# Side-chain changes in an antibody Fv against a halobacterial protein

The target is the Halobacterial output domain-containing protein from Halobacteria.

Target sequence: MSMRVIDAIAAELDIDPLELDTPLFEVINPEALDRLFRDDVDCTVSFAYDDYEVTVSNDGTVTVDGSTYRP

Starting Fv, numbered sequentially along each chain: VH: QVQLQQSGGGLVQPGGSMKIFCAASGFTSGYYPMDWVRQSPEKGLEWVAEIYRGTYSTETYYAESVKGRFTITRDDSKSRMSLQMNSLRAEDTGIYYCSGKKKGVKYWGQGTTVTVSS VL: DIQLTQTPLSLPVSLGDQASISCRSSQSLSSSNLLKSIHWYLQKPGQSPKLLIYKLSKRVSGVPDRFSGSGSGTDFTLKISSVEAEDLGVYFCSQEVTDPTFGGGTKLEIK

A model of the two together, with the target as the first chain:
Amino acid sequence: MSMRVIDAIAAELDIDPLELDTPLFEVINPEALDRLFRDDVDCTVSFAYDDYEVTVSNDGTVTVDGSTYRP
Amino acid sequence: QVQLQQSGGGLVQPGGSMKIFCAASGFTSGYYPMDWVRQSPEKGLEWVAEIYRGTYSTETYYAESVKGRFTITRDDSKSRMSLQMNSLRAEDTGIYYCSGKKKGVKYWGQGTTVTVSS
Amino acid sequence: DIQLTQTPLSLPVSLGDQASISCRSSQSLSSSNLLKSIHWYLQKPGQSPKLLIYKLSKRVSGVPDRFSGSGSGTDFTLKISSVEAEDLGVYFCSQEVTDPTFGGGTKLEIK
Repeated sequence: MSMRVIDAIAAELDIDPLELDTPLFEVINPEALDRLFRDDVDCTVSFAYDDYEVTVSNDGTVTVDGSTYRP
Repeated sequence: QVQLQQSGGGLVQPGGSMKIFCAASGFTSGYYPMDWVRQSPEKGLEWVAEIYRGTYSTETYYAESVKGRFTITRDDSKSRMSLQMNSLRAEDTGIYYCSGKKKGVKYWGQGTTVTVSS
Repeated sequence: DIQLTQTPLSLPVSLGDQASISCRSSQSLSSSNLLKSIHWYLQKPGQSPKLLIYKLSKRVSGVPDRFSGSGSGTDFTLKISSVEAEDLGVYFCSQEVTDPTFGGGTKLEIK
């Protein structure tokens, strides 16, 4: 899950994922995020990454400021 | 400045095959999603396929009406996307647009007409 | 998939009139992030669709401030405060919450 979030943010910014200025771990715990979405848990997580709103849905869909990235 | 230039298209018989192309410029990376959307009088604007490159894999998505018949591919070294269309049917007739998104703004190509008729 | 229903199908106006175009989704968009998946396009004859409003209410660079987008839940609106001749054409709403879908279009035309 955490890598898909990184990829989605990088796509919205039109940059290489390795060139993101703010590491994901400074915003949210990547391991906790990965654990939340390994099981069949009905949850949605929303957080801010810089000026962007990020939402991770229980089906693995990532939404970054209205742009949707499917599993 | 973002520009999408399309090529290919034309007349093809039912059951035939065709490949259409989209060349993109003005994007800074290869990690943005690109789409095909078609337009017909009967169905209006209809999303067809999407290609998206992640860090570990390239992901492709298809509308149910074209799944198994169409293949979207992307050559990031040339900033070029293509759509291989097989087993074409009359209902596939329309104007095909490619699109790419940069910072939430979707840019569209000029359109390529595909006509499936005997 | 989320279906989008536009009304009216045709909107005859006089130049200088206010115009209002409605788009209704088959499912409620319950968060600000999901609402930003709503976009508006203008298609002039012989041209591809061109993005006017993205992320619900943001104007694309170069789009005049007489255009505004708004909405919540299932109901979304594009408003033109004073119609000019260059505004004539077919308007489409779209969503990207699921596989992208488009409204059926609204033709803005002179009375």

All structures and outcomes described here are computational predictions, not measurements.

## Mutant 1

Once heavy Y32F and Y52W and light N33I and S37R are made, the predicted interaction with the target is severely undermined. In the starting design, light Asn33 hydrogen-bonds to target Thr55 and the backbone of Glu53, Thr63, Asp65 and Gly66, which an isoleucine side chain cannot do. Light Ser37 rests against target Gly66, where arginine may not fit. Heavy Tyr52 lies on target Ala11 and Tyr69, and heavy Tyr32 grazes Asp14. The mutant cannot be placed reliably, and no single change can be blamed.

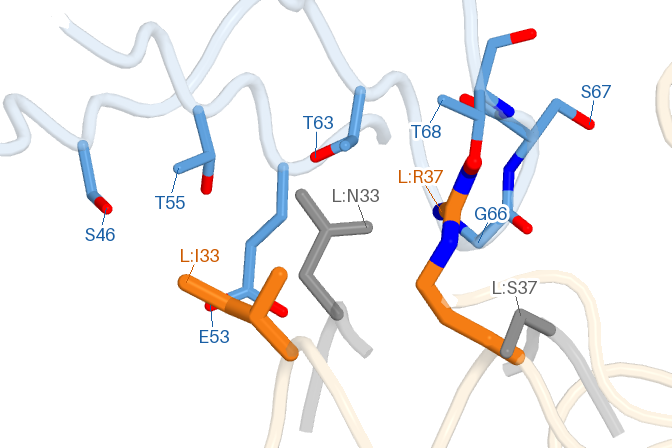
Light N33I and S37R near target Glu53, Thr55, Thr63 and Gly66, with old side chains gray, new ones orange and target residues blue. Only one of the repeated predictions is pictured each time, with dashes for its possible hydrogen bonds; a bond that most other predictions lack is treated as absent in the text.

## Mutant 2

Taken together, heavy Y31K, E50M and G54D and light K36L appear to disfavor predicted binding strongly. They remove the salt bridges from heavy Glu50 to target Arg70 and from light Lys36 to target Asp65, along with the heavy Tyr31 ring that covers target Asp16 and Pro17. Heavy Asp54 would also bring negative charge near target Asp7. Poorer charge pairing is a plausible cause, though no dependable structure confirms it.

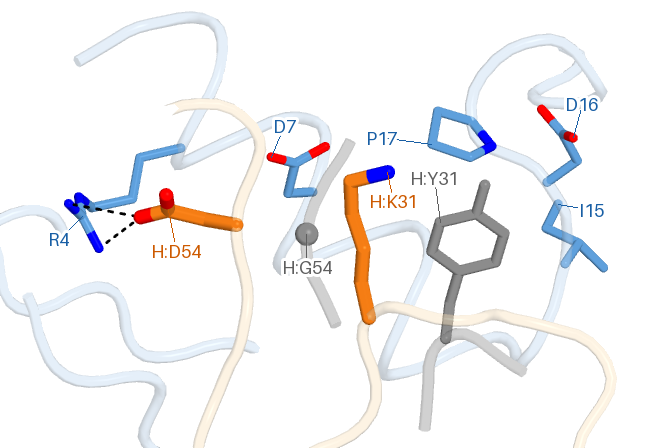
Heavy Y31K and G54D near target Arg4, Asp7, Asp16 and Pro17.

## Mutant 3

If the binder is given heavy S29V and light K36R, it is expected to bind the target far worse. Heavy Ser29 hydrogen-bonds to target Asp14, and valine has no hydroxyl to offer. Arginine keeps the charge that light Lys36 presents to target Asp65, but its broader tip may fit poorly. With the mutant's placement uncertain, either change could be responsible.

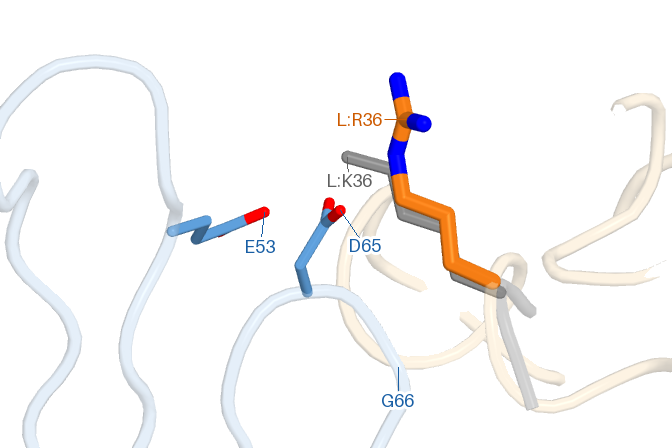
Light K36R near target Glu53, Asp65 and Gly66.

## Mutant 4

Here heavy S29N, Y31F and Y52W with light S32T keep predicted binding about steady. Heavy Trp52 gives up tyrosine's hydrogen bond to the target Asp7 backbone but spreads across Asp7 and Ala8 as well as Ala11 and Tyr69. Heavy Phe31 stays on target Pro17 but leaves Asp16. Heavy Asn29 and light Thr32 lose the serines' hydrogen bonds to target Asp14 and Glu53, respectively. Wider packing may offset the polar losses, and the starting design remains the best design so far.

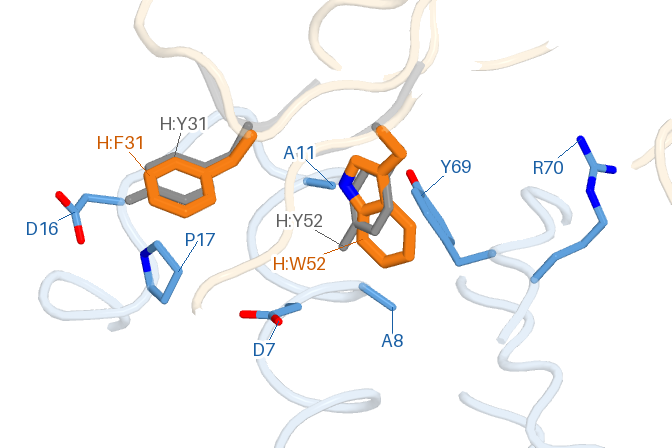
Heavy Y52W and Y31F near target Asp7, Ala8, Ala11, Pro17 and Tyr69.

## Mutant 5

Once heavy Y32W and E50K and light K36A and E96R are made, the modelled interaction is greatly weakened. Heavy Lys50 would face target Arg70 with a like charge, and light Ala36 cannot bridge to target Asp65. Light Glu96 bonds to target Thr68 through its backbone and heavy Tyr32 only brushes target Asp14, so their replacements are harder to interpret. No reliable complex emerges, but the lost charge pairs are reasonable suspects.

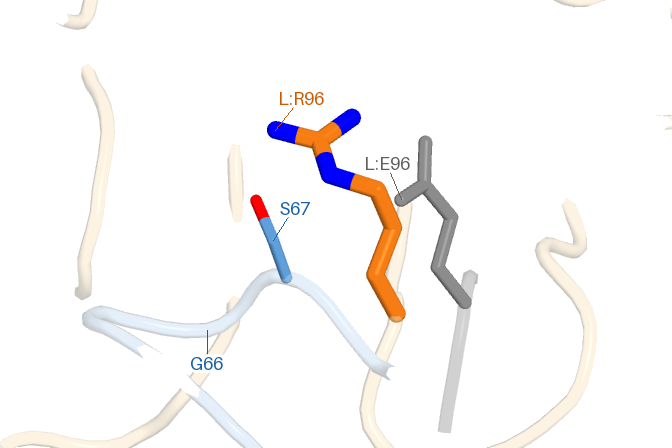
Light E96R near target Gly66 and Ser67.

## Mutant 6

Taken as a pair, heavy K102R and light K55R appear to favor binding in the prediction. Heavy Lys102 merely leans on target Asp14, whereas arginine adds a salt bridge. Light Arg55 retains lysine's salt bridges to target Glu12 and Asp65 and also hydrogen-bonds to the Asp65 backbone. Heavy Ser29 and Gly30 gain bonds to target Asp14 too. Arginine's reach and broad donor group may suit these acidic sites, and both changes are carried forward.

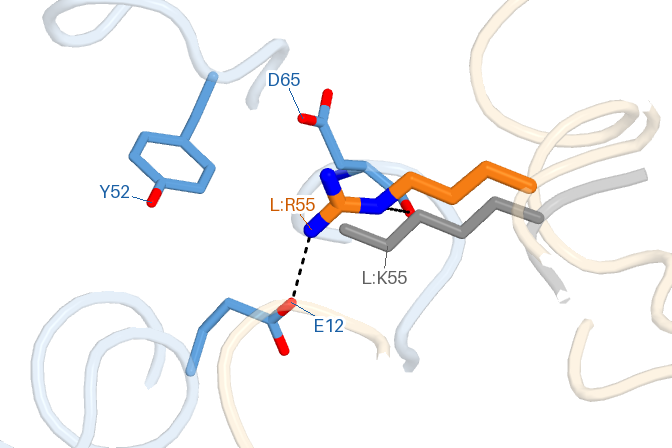
Light K55R near target Glu12, Tyr52 and Asp65.

## Mutant 7

If the binder is given light S32W and E96S, it is predicted to bind much worse than the best design so far. Light Ser32 hydrogen-bonds to target Glu53, but mutant 4 tolerates losing that bond. Tryptophan's bulk may be the difficulty, or replacing light Glu96 may unsettle the loop whose backbone meets target Thr68. Without a trustworthy structure, the cause remains open.

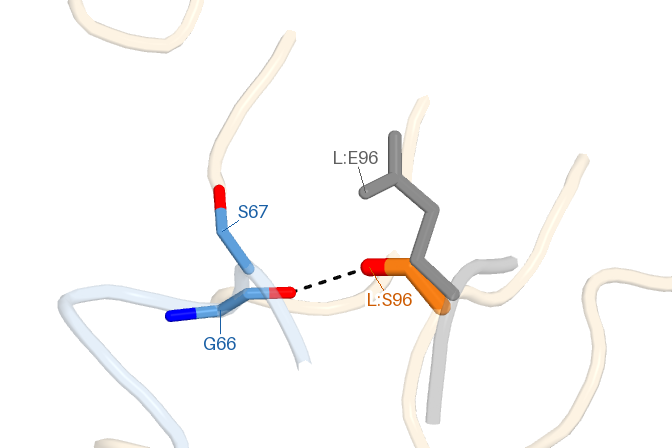
Light E96S near target Gly66 and Ser67.

## Mutant 8

Here heavy G54R and light S32R leave computed binding about level. Where heavy Gly54 scarcely reaches target Asp7, arginine lies against Asp7 and Pro71 and bonds to the Arg70 backbone, although it approaches the like charge of target Arg4. Light Arg32 loses the bond to target Glu53, and heavy Ser29 loses bonds to target Asp14 and Ile15. Gains and losses may cancel, and the pair is not adopted.

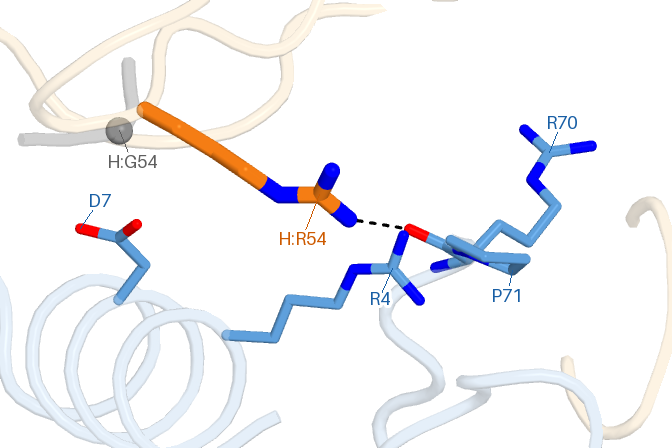
Heavy G54R near target Arg4, Asp7, Arg70 and Pro71.

## Mutant 9

Taken on its own, light R55K appears to disfavor predicted binding. Lysine keeps the salt bridges to target Glu12 and Asp65 but drops the bond to the Asp65 backbone. Farther away, heavy Gly30 and Tyr31 lose contacts with target Asp14 and Ile15, respectively. This reversion isolates part of mutant 6 and suggests that, in this setting, arginine supplies more than charge. Light Arg55 stays.

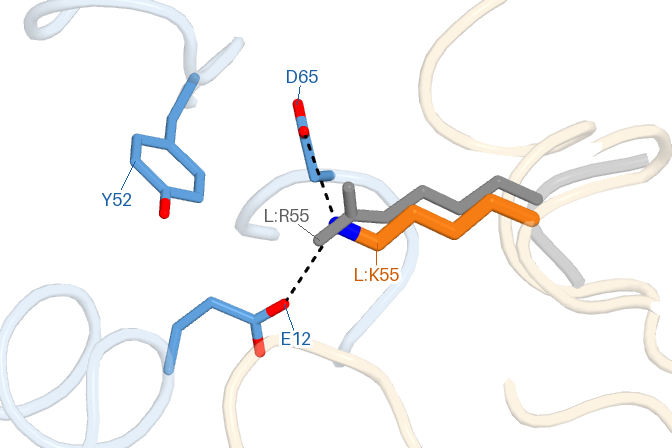
Light R55K near target Glu12, Tyr52 and Asp65.

## Mutant 10

Once heavy G30P and G54L and light N33S and R55K are made, the predicted interaction is sharply undermined. Heavy Gly30 bonds to target Asp14 through its backbone, and proline both lacks an amide hydrogen and constrains the loop. Heavy Leu54 would put a nonpolar group beside target Asp7, while light Ser33 may fall short of asparagine's bonds around target Glu53 and Thr63. Light R55K is already unfavorable alone. No convincing complex is available to separate these effects.

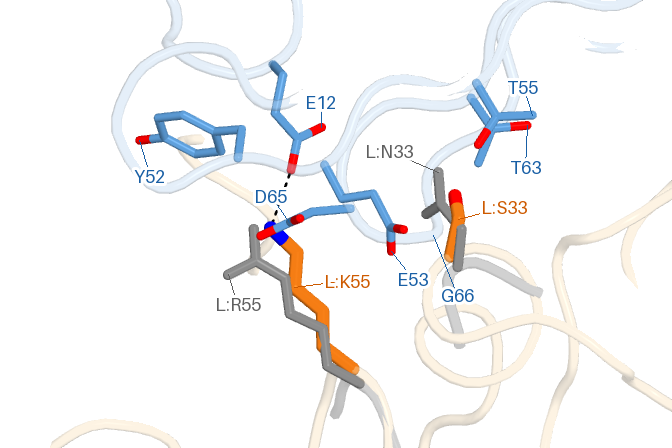
Light N33S and R55K near target Glu12, Glu53, Thr63 and Asp65.

## Mutant 11

If the binder is given heavy Y56R, it is expected to bind much as before. Heavy Tyr56 rests on target Met3, whereas arginine finds no lasting partner. Heavy Tyr61 gains a bond to the target Pro71 backbone as heavy Gly30 loses its bond to Asp14. The ring's contact with Met3 seems to matter little, and the change is not kept.

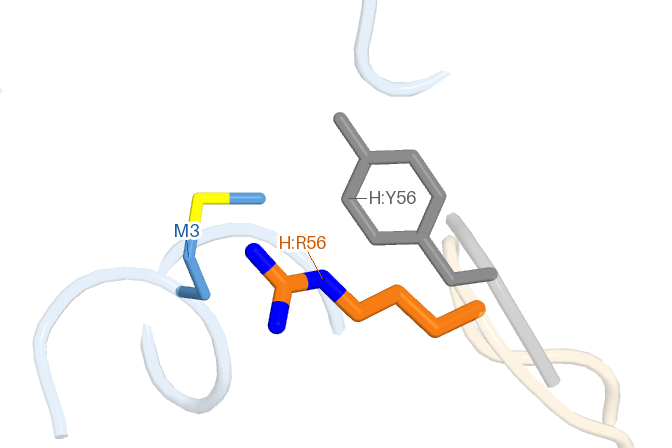
Heavy Y56R near target Met3.

## Mutant 12

Here heavy T55D and light E96D lower predicted binding steeply. Heavy Thr55 touches target Met3 and hydrogen-bonds to Asp7 through both side chain and backbone. Aspartate would replace a hydroxyl donor with a carboxylate facing another carboxylate, which probably repels. The shorter light Asp96 might also disturb the backbone bond to target Thr68. Both are inferences, since the mutant has no reliable placement.

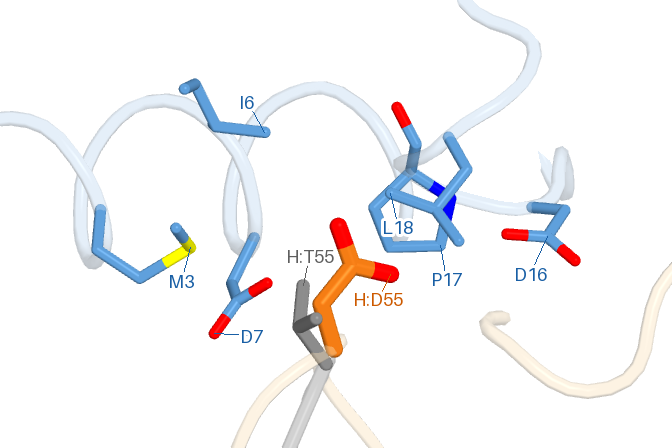
Heavy T55D, laid onto the earlier design's pose, near target Met3, Asp7, Pro17 and Leu18.

## Mutant 13

Once heavy T55Y and light N33P, S37F and D99S are made, the computed interaction is far weaker. Large rings replace small residues at heavy Thr55, beside target Asp7, and light Ser37, beside target Gly66. Proline cannot reproduce the hydrogen bonding of light Asn33, and light Ser99 forfeits a salt bridge to target Arg70. Crowding and lost polar contacts could both contribute, but the bound arrangement is unresolved.

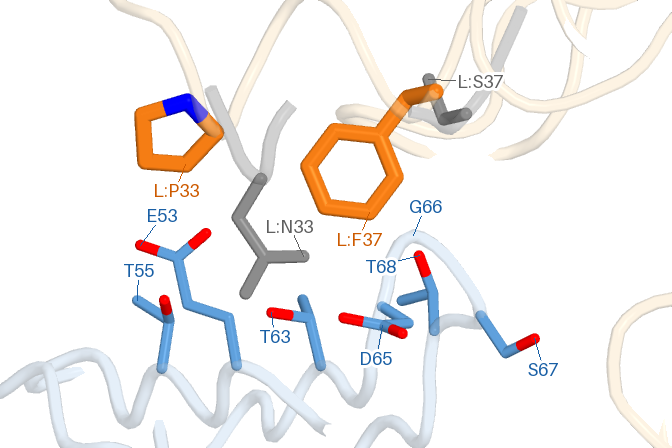
Light N33P and S37F near target Glu53, Thr63, Asp65 and Gly66.

## Mutant 14

Taken on its own, heavy Y52W appears to favor predicted binding. In the best design so far, heavy Tyr52 covers target Ala11 and Tyr69, and tryptophan extends this to Asp7 and Ala8. The small alanines of the target helix probably leave a shallow surface suited to a broad ring. The gain survives lost contacts at heavy Gly30, Tyr31 and Thr55, and suggests that companion changes mask it in mutants 1 and 4. Heavy Trp52 is carried forward.

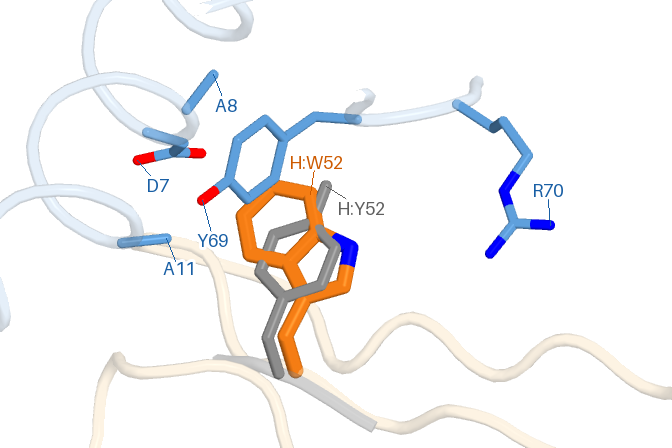
Heavy Y52W near target Asp7, Ala8, Ala11 and Tyr69.

## Mutant 15

If the binder is given heavy G54R and light N33S, L35N and R55K, it is predicted to bind the target better. Unlike glycine, heavy Arg54 presses on target Asp7 and bonds to the Arg70 and Pro71 backbone, despite nearby Arg4. Heavy Pro33 gains packing on target Tyr69, and heavy Thr55 on Met3 and Pro17. Light Ser33 surrenders asparagine's hydrogen bonds, and light position 35 has no stable contact before or after.

Light Lys55 keeps its salt bridges and bonds to the target Asp65 backbone, which Arg55 no longer does in mutant 14, so that bond is not specific to arginine. The heavy-chain gains may outweigh the losses, although no change is isolated. Light N33S and R55K also occur in mutant 10, which casts suspicion there on heavy G30P or G54L, albeit in a different background. All four changes are kept.

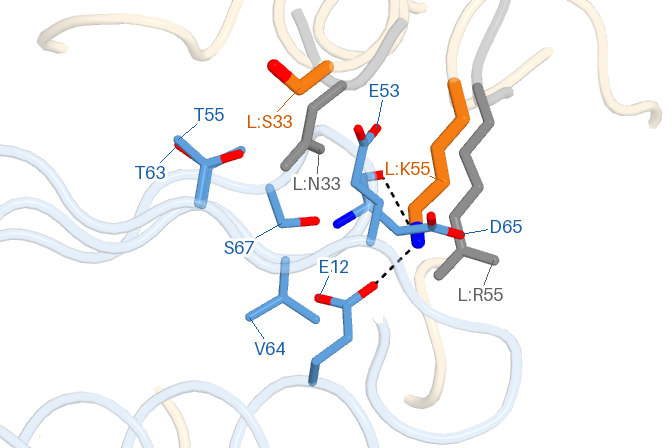
Light N33S and R55K near target Glu12, Glu53, Thr55, Thr63 and Asp65.

## The resulting design and the target's preferences

Mutant 15 is the best overall, predicted to bind far better than the start, with moderate confidence in its interface. It carries heavy Y52W, G54R and K102R and light N33S and L35N.

Final sequence: VH: QVQLQQSGGGLVQPGGSMKIFCAASGFTSGYYPMDWVRQSPEKGLEWVAEIWRRTYSTETYYAESVKGRFTITRDDSKSRMSLQMNSLRAEDTGIYYCSGKRKGVKYWGQGTTVTVSS VL: DIQLTQTPLSLPVSLGDQASISCRSSQSLSSSSLNKSIHWYLQKPGQSPKLLIYKLSKRVSGVPDRFSGSGSGTDFTLKISSVEAEDLGVYFCSQEVTDPTFGGGTKLEIK

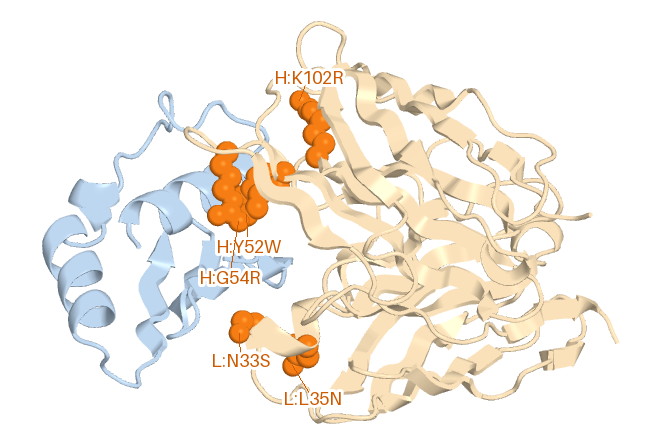
The whole final complex, with the target pale blue, the binder pale orange and side chains that differ from the start as orange spheres.

The predictions most clearly favor tryptophan at heavy 52, over target Ala8, Ala11 and Tyr69. They also favor positive side chains facing the target's acids: arginine at heavy 102 for Asp14, lysine at light 36 for Asp65, and a basic residue at light 55 for Glu12 and Asp65. At light 55, arginine wins the only direct comparison, although the best design has lysine. Arginine at heavy 54 reaches the target's C-terminal backbone but, like heavy Arg102, is supported only in combination.

The favored designs retain acidic heavy Glu50 and light Asp99 around target Arg70, and a ring at heavy 31 on target Pro17. They also keep small hydroxyl residues at heavy 28 and 29 for target Asp14, heavy 55 for Asp7 and light 37 for Gly66. Heavy Tyr56 and light Asn33 appear replaceable.

The predictions discourage breaking the salt bridges, placing acids beside target Asp7, putting proline into the contacting loops, enlarging light Ser37 and replacing light Glu96. Each of these cautions rests on mutants with several changes at once.